Substitutions in a minibinder against a protein adenylyltransferase

A leucine on a target helix, ringed by side chains from every helix of the binder, marks this site on a protein adenylyltransferase. Nearby lie more nonpolar residues, a strand and several acidic side chains. All structures and binding effects described here come from computer modelling rather than measurement.

Target: MEKEEILKLIRNLNPQIQDKYNAQIKAIFGSYVRGEETPDSDLDVLVEFNESANLLDLVELSQFLEDEIHINIDVVPIDTVRKEIKKQVMKEAILV

Starting 64-residue minibinder: QPIRLSTIKRGVRLFLYYVLGEDDDDEDEDIAVIAAKFKKIESSGNSKYRRMAREALAVLLRSQ

This is the structural model for those sequences.
Amino acid sequence: MEKEEILKLIRNLNPQIQDKYNAQIKAIFGSYVRGEETPDSDLDVLVEFNESANLLDLVELSQFLEDEIHINIDVVPIDTVRKEIKKQVMKEAILV
Amino acid sequence: QPIRLSTIKRGVRLFLYYVLGEDDDDEDEDIAVIAAKFKKIESSGNSKYRRMAREALAVLLRSQ
């Protein structure tokens, strides 16, 4: 699945994600953006969570996305990326 | 839909890496090991992450 198709699917899912998980996918990054993905590669997504979210909400969203997109999904809270890697992540990220 | 333990393990590993800078190689899906990782996140200092981890741990343990 190419990154443009992934972006379209995410845009279509975001209203449901907001409603059910109090979250919104803001960007994708990683191997799928760089064109380096393999069949076992995870899709990396940056997600903004509402103030009330907990870590199982991240896990539930990841499981929901995997079931919908059929790719393993790495959910990363956008406000929590540690400083040492933030520039690299944000440089390659493609906004949804 | 029940949360798969493999998904919980992946999510905790990713959080440890992206937020705390810790490389977690542990392949164990034992619920006690996963709970210990939530407690590690809870102790990490940021009040948001402490609450997020504590609340997730409480939900996980209630499902026992």

Substitutions are always in the binder. Each design is compared with the parent sequence, the best so far, which stays unchanged unless stated.

Design 1 is Q1I+L20W+M52W. Q1 and L20 graze target Q63 and R82, respectively, while M52, in helix 3, rests on target N54 and L55 and shares a backbone hydrogen bond with the latter. The combination is expected to hurt binding. No reliable pose emerges; tryptophan may be too bulky at position 52, but its effect is not isolated.

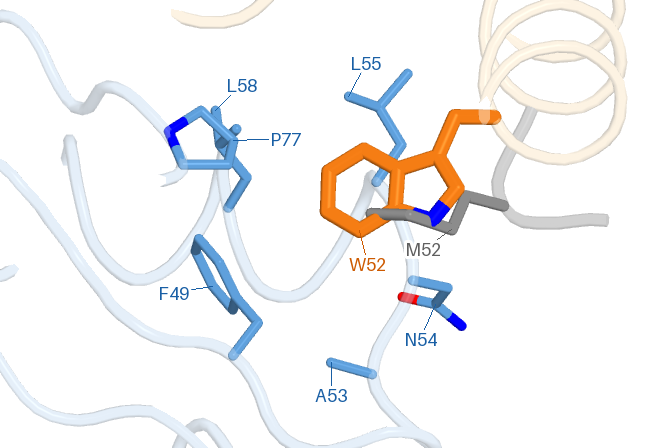
M52W, with the old side chain in gray, the new in orange, and target residues including N54, L55 and L58 in blue. In every panel, a dashed line is a polar contact in that particular model; the discussion ignores those that don't recur across predictions.

Design 2, Y18R, replaces a helix 1 tyrosine that lies against target F29, V76 and I85 and pairs its backbone with that of target R82. Computed binding goes down sharply. The binder has no dependable placement, plausibly because a charged group suits this nonpolar patch poorly.

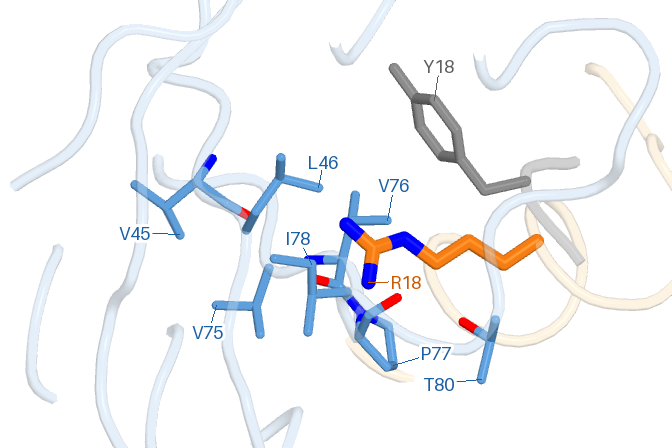
Y18R, laid onto the parent's pose, with target V75, V76, P77 and T80.

Design 3, Y49F, removes the hydroxyl from a helix 3 ring that touches target T80. This is predicted to strengthen binding greatly, and Y49F enters the parent sequence. Phenylalanine keeps the same partner, so the contacts do not explain the gain, although the ring may be easier to bury without its polar group.

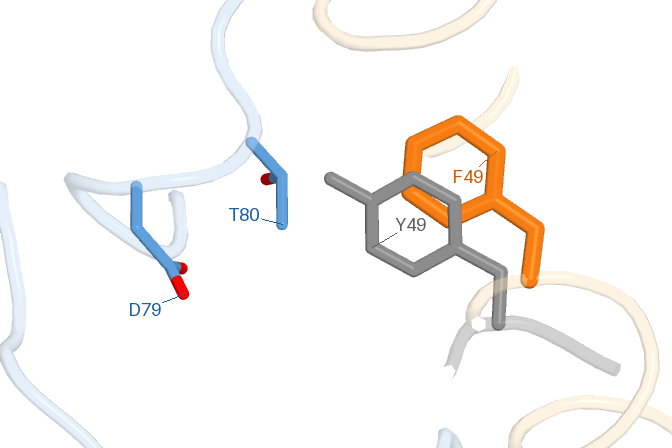
Y49F beside target D79 and T80.

Design 4, E55T, shortens a helix 3 side chain lying against target N54. It is predicted to be strongly deleterious. Threonine still reaches N54, but binder I8 leaves target L56 and V59, and binder R10 loses a salt bridge to target D74. A beta-branched residue, which forks close to the backbone, may disturb the helix and shift the binder.

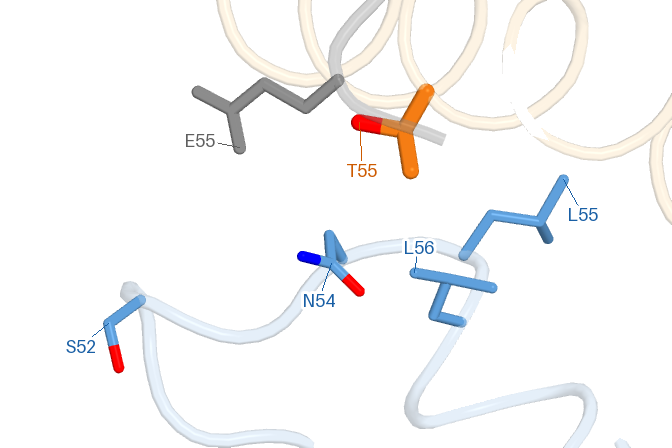
E55T with target S52, N54, L55 and L56.

Design 5 repeats Y18R, now alongside F49, again taking the ring away from target F29, V76 and I85. Binding is predicted to weaken greatly. The pose is once more uncertain, suggesting that F49 cannot compensate for arginine at this patch.

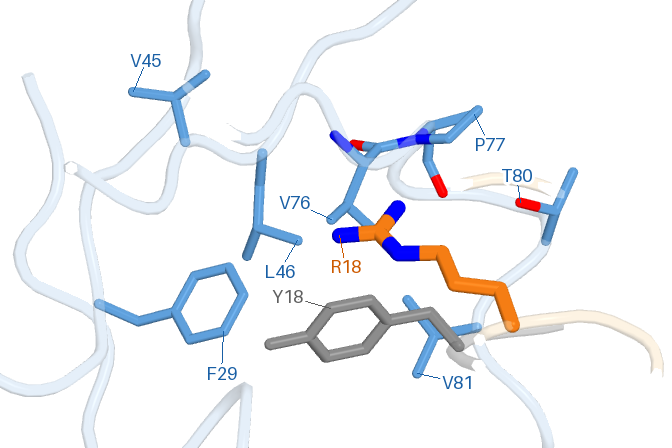
Y18R, superimposed on the parent's pose, near target F29, V76 and V81.

In design 6, K48V replaces the helix 3 lysine that forms a salt bridge with target D79. The substitution is expected to hurt considerably. No trustworthy complex is obtained, but valine cannot pair with an acid, which may account for the loss.

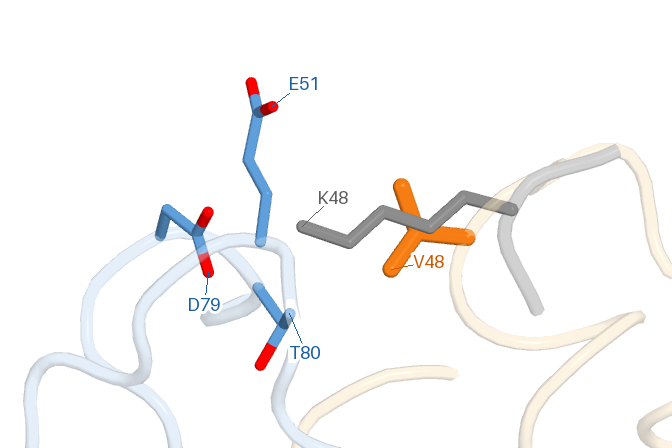
K48V with target E51, D79 and T80.

Design 7 is E29D+E55T+V59I. Loop residue E29 has no lasting target contact, whereas binder E55 and V59 touch target N54 and L56, respectively. Computed binding falls steeply. I59 keeps its partner and binder Y18 gains target V81, but T55 disengages, and binder I8 and I41 lose nonpolar packing. Altered helix 3 geometry is a possible cause, with no single substitution to blame.

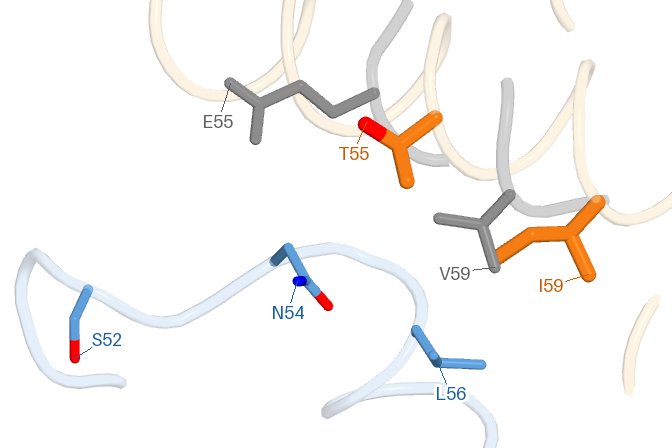
E55T and V59I near target S52, N54 and L56.

Design 8, R4P, changes an N-terminal loop arginine that pairs with target D67, leans on target Q63 and makes a backbone hydrogen bond to it. The predicted effect is highly deleterious. The binder cannot be placed reliably, perhaps because proline has neither a positive charge nor a backbone NH.

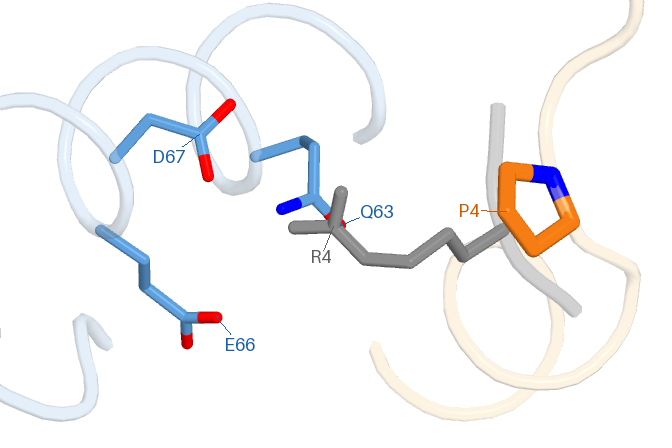
R4P beside target Q63, E66 and D67.

Design 9 is G11H+F38L+A56G. G11, in helix 1, skims target V59; F38, in helix 2, covers target L55; and A56, in helix 3, nestles against target N54, L55 and L56. Together the substitutions are predicted to weaken binding. H11 meets target V59 and V75 and hydrogen-bonds to the V75 backbone, but binder L38, F15 and I41 lose hold of L55, which G56 only brushes. Uncovering that leucine may outweigh the new contacts.

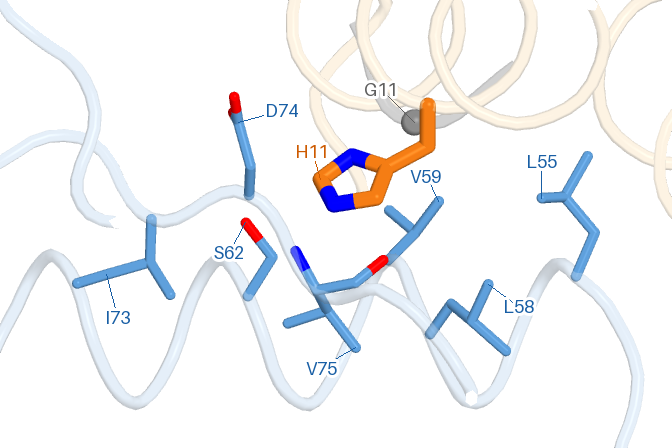
G11H with target L55, V59, S62 and V75.

Design 10, R4S, puts a small polar residue where arginine engages target Q63 and D67. Computed binding drops markedly. Serine finds no stable partner, and binder P2 loses its hydrogen bond to Q63 while T7 and I8 lose packing. The arginine seems to steady the whole N-terminal segment.

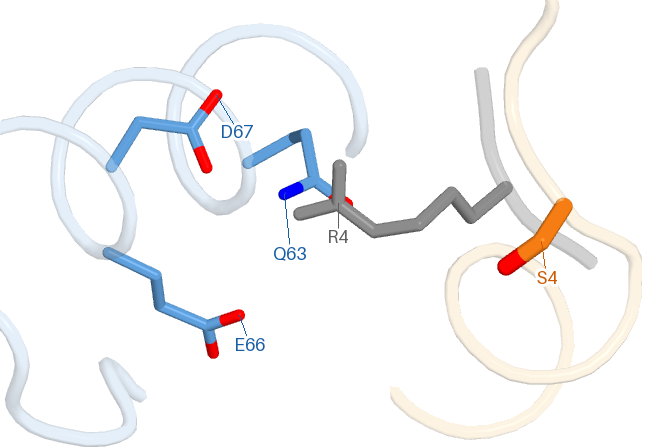
R4S near target Q63, E66 and D67.

Design 11, L20Y, enlarges a helix 1 residue that just reaches target R82. It is expected to hurt binding substantially. Tyrosine is equally peripheral, while binder I8 and I41 come away from the target helix. The larger ring may disturb the binder's own packing, though the local contacts offer no explanation.

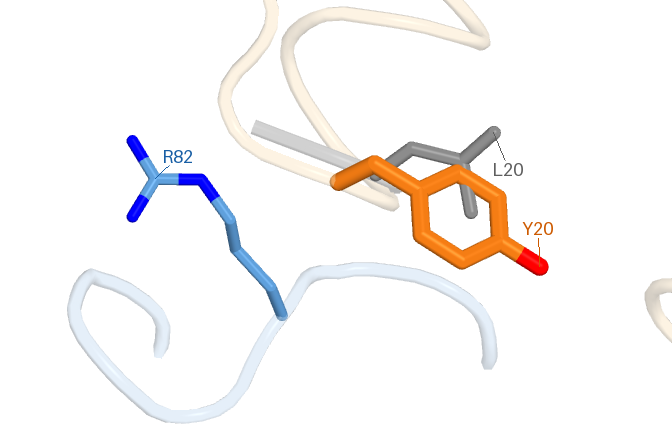
L20Y next to target R82.

Design 12 carries A56G alone, removing the methyl group that sits against target N54, L55 and L56. The change is predicted to be deleterious. Glycine makes only glancing contact with these residues, probably leaving a small gap and a more flexible helix.

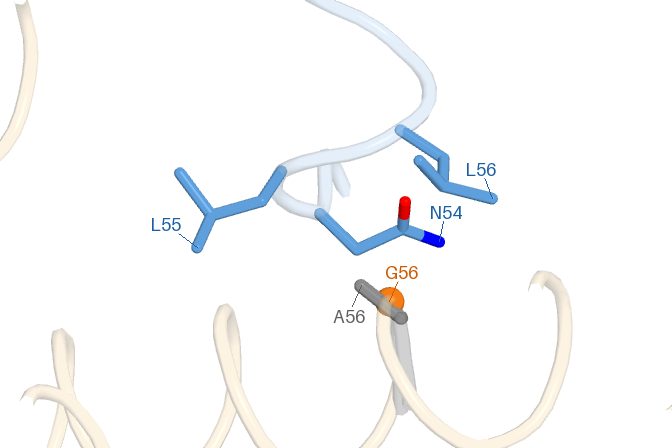
A56G facing target N54, L55 and L56.

Design 13, R4Y, exchanges the arginine at target Q63 and D67 for an aromatic residue. Much weaker binding is predicted, and the pose is unresolved. With proline, serine and tyrosine all faring poorly, the position likely benefits from a long, positively charged side chain.

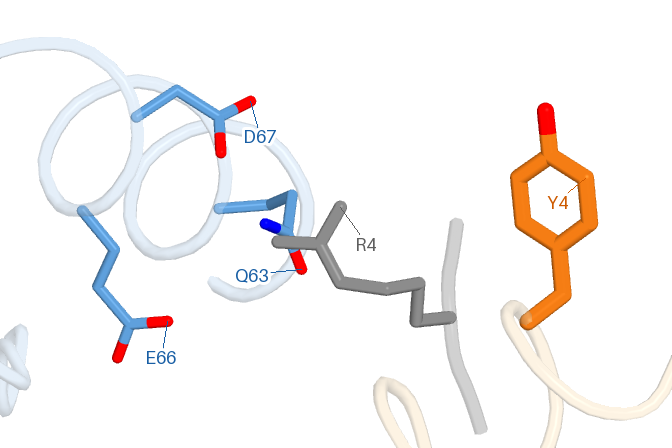
R4Y with target Q63, E66 and D67.

Design 14, M52L, alters the methionine that contacts target N54 and L55. Computed binding goes down by a wide margin. Leucine retains N54 but loses both the packing and the backbone hydrogen bond with L55, and binder I8 and I41 also lose packing. The flexible, unbranched methionine may let the backbones approach more closely.

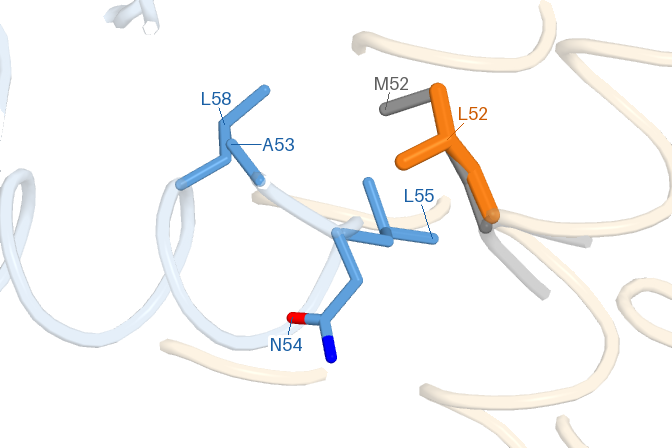
M52L among target A53, N54, L55 and L58.

Design 15 is P2N+G11H+V59I. The backbone of loop residue P2 hydrogen-bonds to target Q63, G11 grazes target V59, and binder V59 rests on target L56. The set is expected to hurt greatly. N2 and I59 keep the old contacts, H11 again reaches target V75, and binder R10 gains a salt bridge to target D42. However, binder F15 and I41 part from target L55, and I8 from target L56, which may matter more.

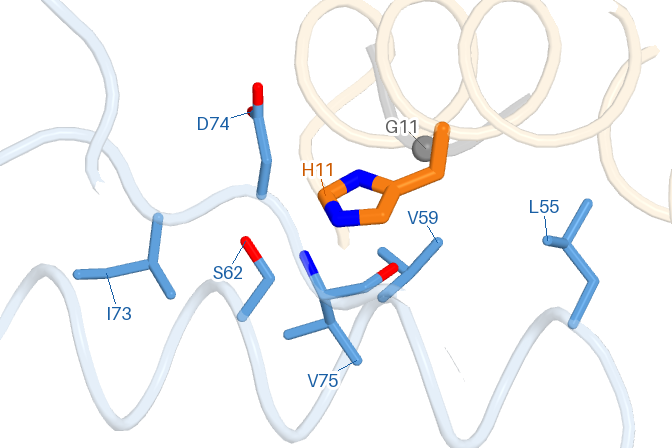
G11H near target V59, I73, D74 and V75.

Design 16 is I3Q+Y18I+A56E. Loop residue I3 touches target L56 and E60, Y18 occupies the patch around target F29, and A56 abuts target N54, L55 and L56. The combination is predicted to be severely deleterious. No credible pose results; lost nonpolar surface and a charge in a tight space could each contribute.

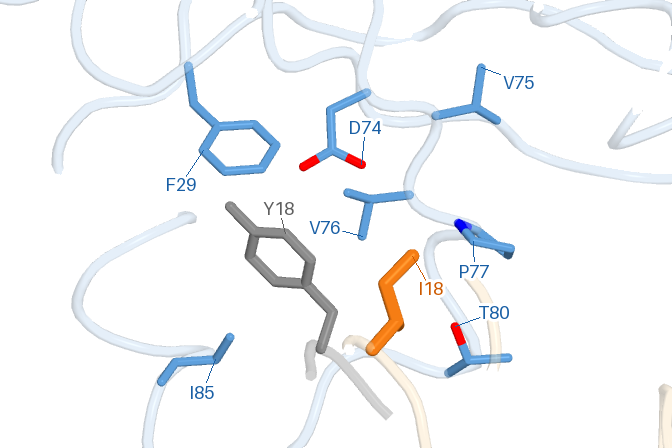
Y18I with target F29, V76, T80 and I85.

Design 17, R10L, replaces a helix 1 arginine that forms salt bridges with target E66 and D74, hydrogen-bonds to target S62 and touches target N72. Computed binding declines steeply. The placement becomes uncertain, presumably because leucine offers this acidic, polar region neither charge nor side-chain hydrogen bonds.

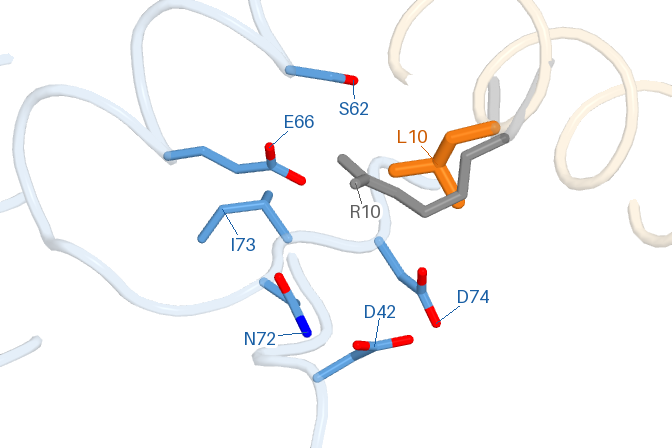
R10L with target D42, S62, E66 and D74.

Design 18 is G11H+S47P+A56G. G11 lightly touches target V59, S47 in helix 3 has no persistent target partner, and A56 sits on target N54, L55 and L56. These substitutions are expected to help, and all are carried forward. H11 fits against target V59, S62 and V75 and hydrogen-bonds to the backbone of target I73 and V75. P47 has no steady partner, G56 makes only light contact, and binder R4 loses its salt bridge to target D67.

Unlike in designs 9 and 15, binder F15 and I41 stay on target L55, so the histidine may add contacts here at less cost. Proline might also stabilize the start of helix 3. Neither G11H nor S47P is examined alone, and A56G alone lowers computed binding, so the credit belongs to the combination.

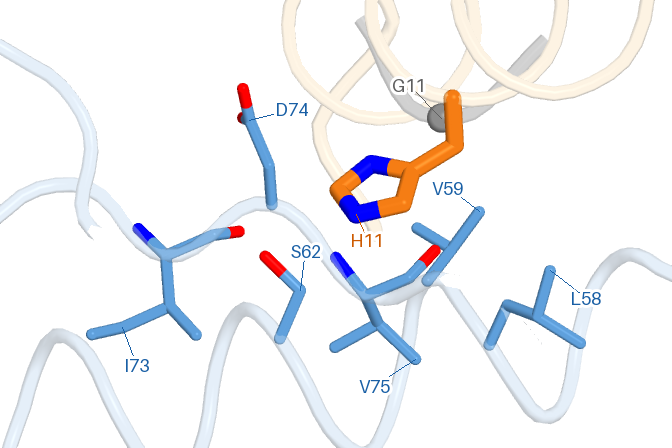
G11H with target V59, S62, I73 and V75.

The best design overall is design 18, which carries G11H+S47P+Y49F+A56G relative to the start and is predicted to bind far more strongly, with a confidently modelled interface.

Final sequence: QPIRLSTIKRHVRLFLYYVLGEDDDDEDEDIAVIAAKFKKIESSGNPKFRRMAREGLAVLLRSQ

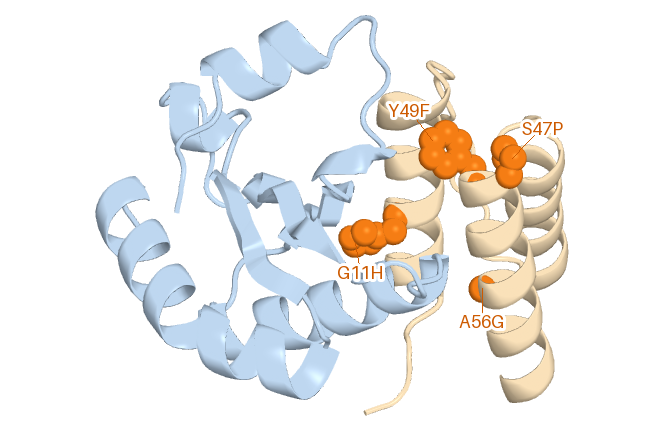
The final complex, with the target in pale blue, the binder in pale orange and side chains that differ from the start as orange spheres.

The predictions favor a binder that keeps target L55, L56 and V59 covered with nonpolar side chains, here I8, F15, F38, I41, V59 and an unbranched M52. They favor aromatic Y18 on the patch formed by target F29, V76 and I85, and phenylalanine over tyrosine at position 49, against target T80. Around this core they favor long, positive side chains: R4 near target Q63 and E66, R10 among target D42, E66 and D74, and K48 opposite target D79. Histidine at position 11 can hydrogen-bond to the target strand, but is favored only in a combination that preserves the packing of F15 and I41.

The changes to avoid, according to these predictions, are removing those positive charges, putting arginine at position 18, and introducing leucine at 52, threonine at 55 or tyrosine at 20. New contacts elsewhere are not expected to pay for a looser grip on target L55 and L56.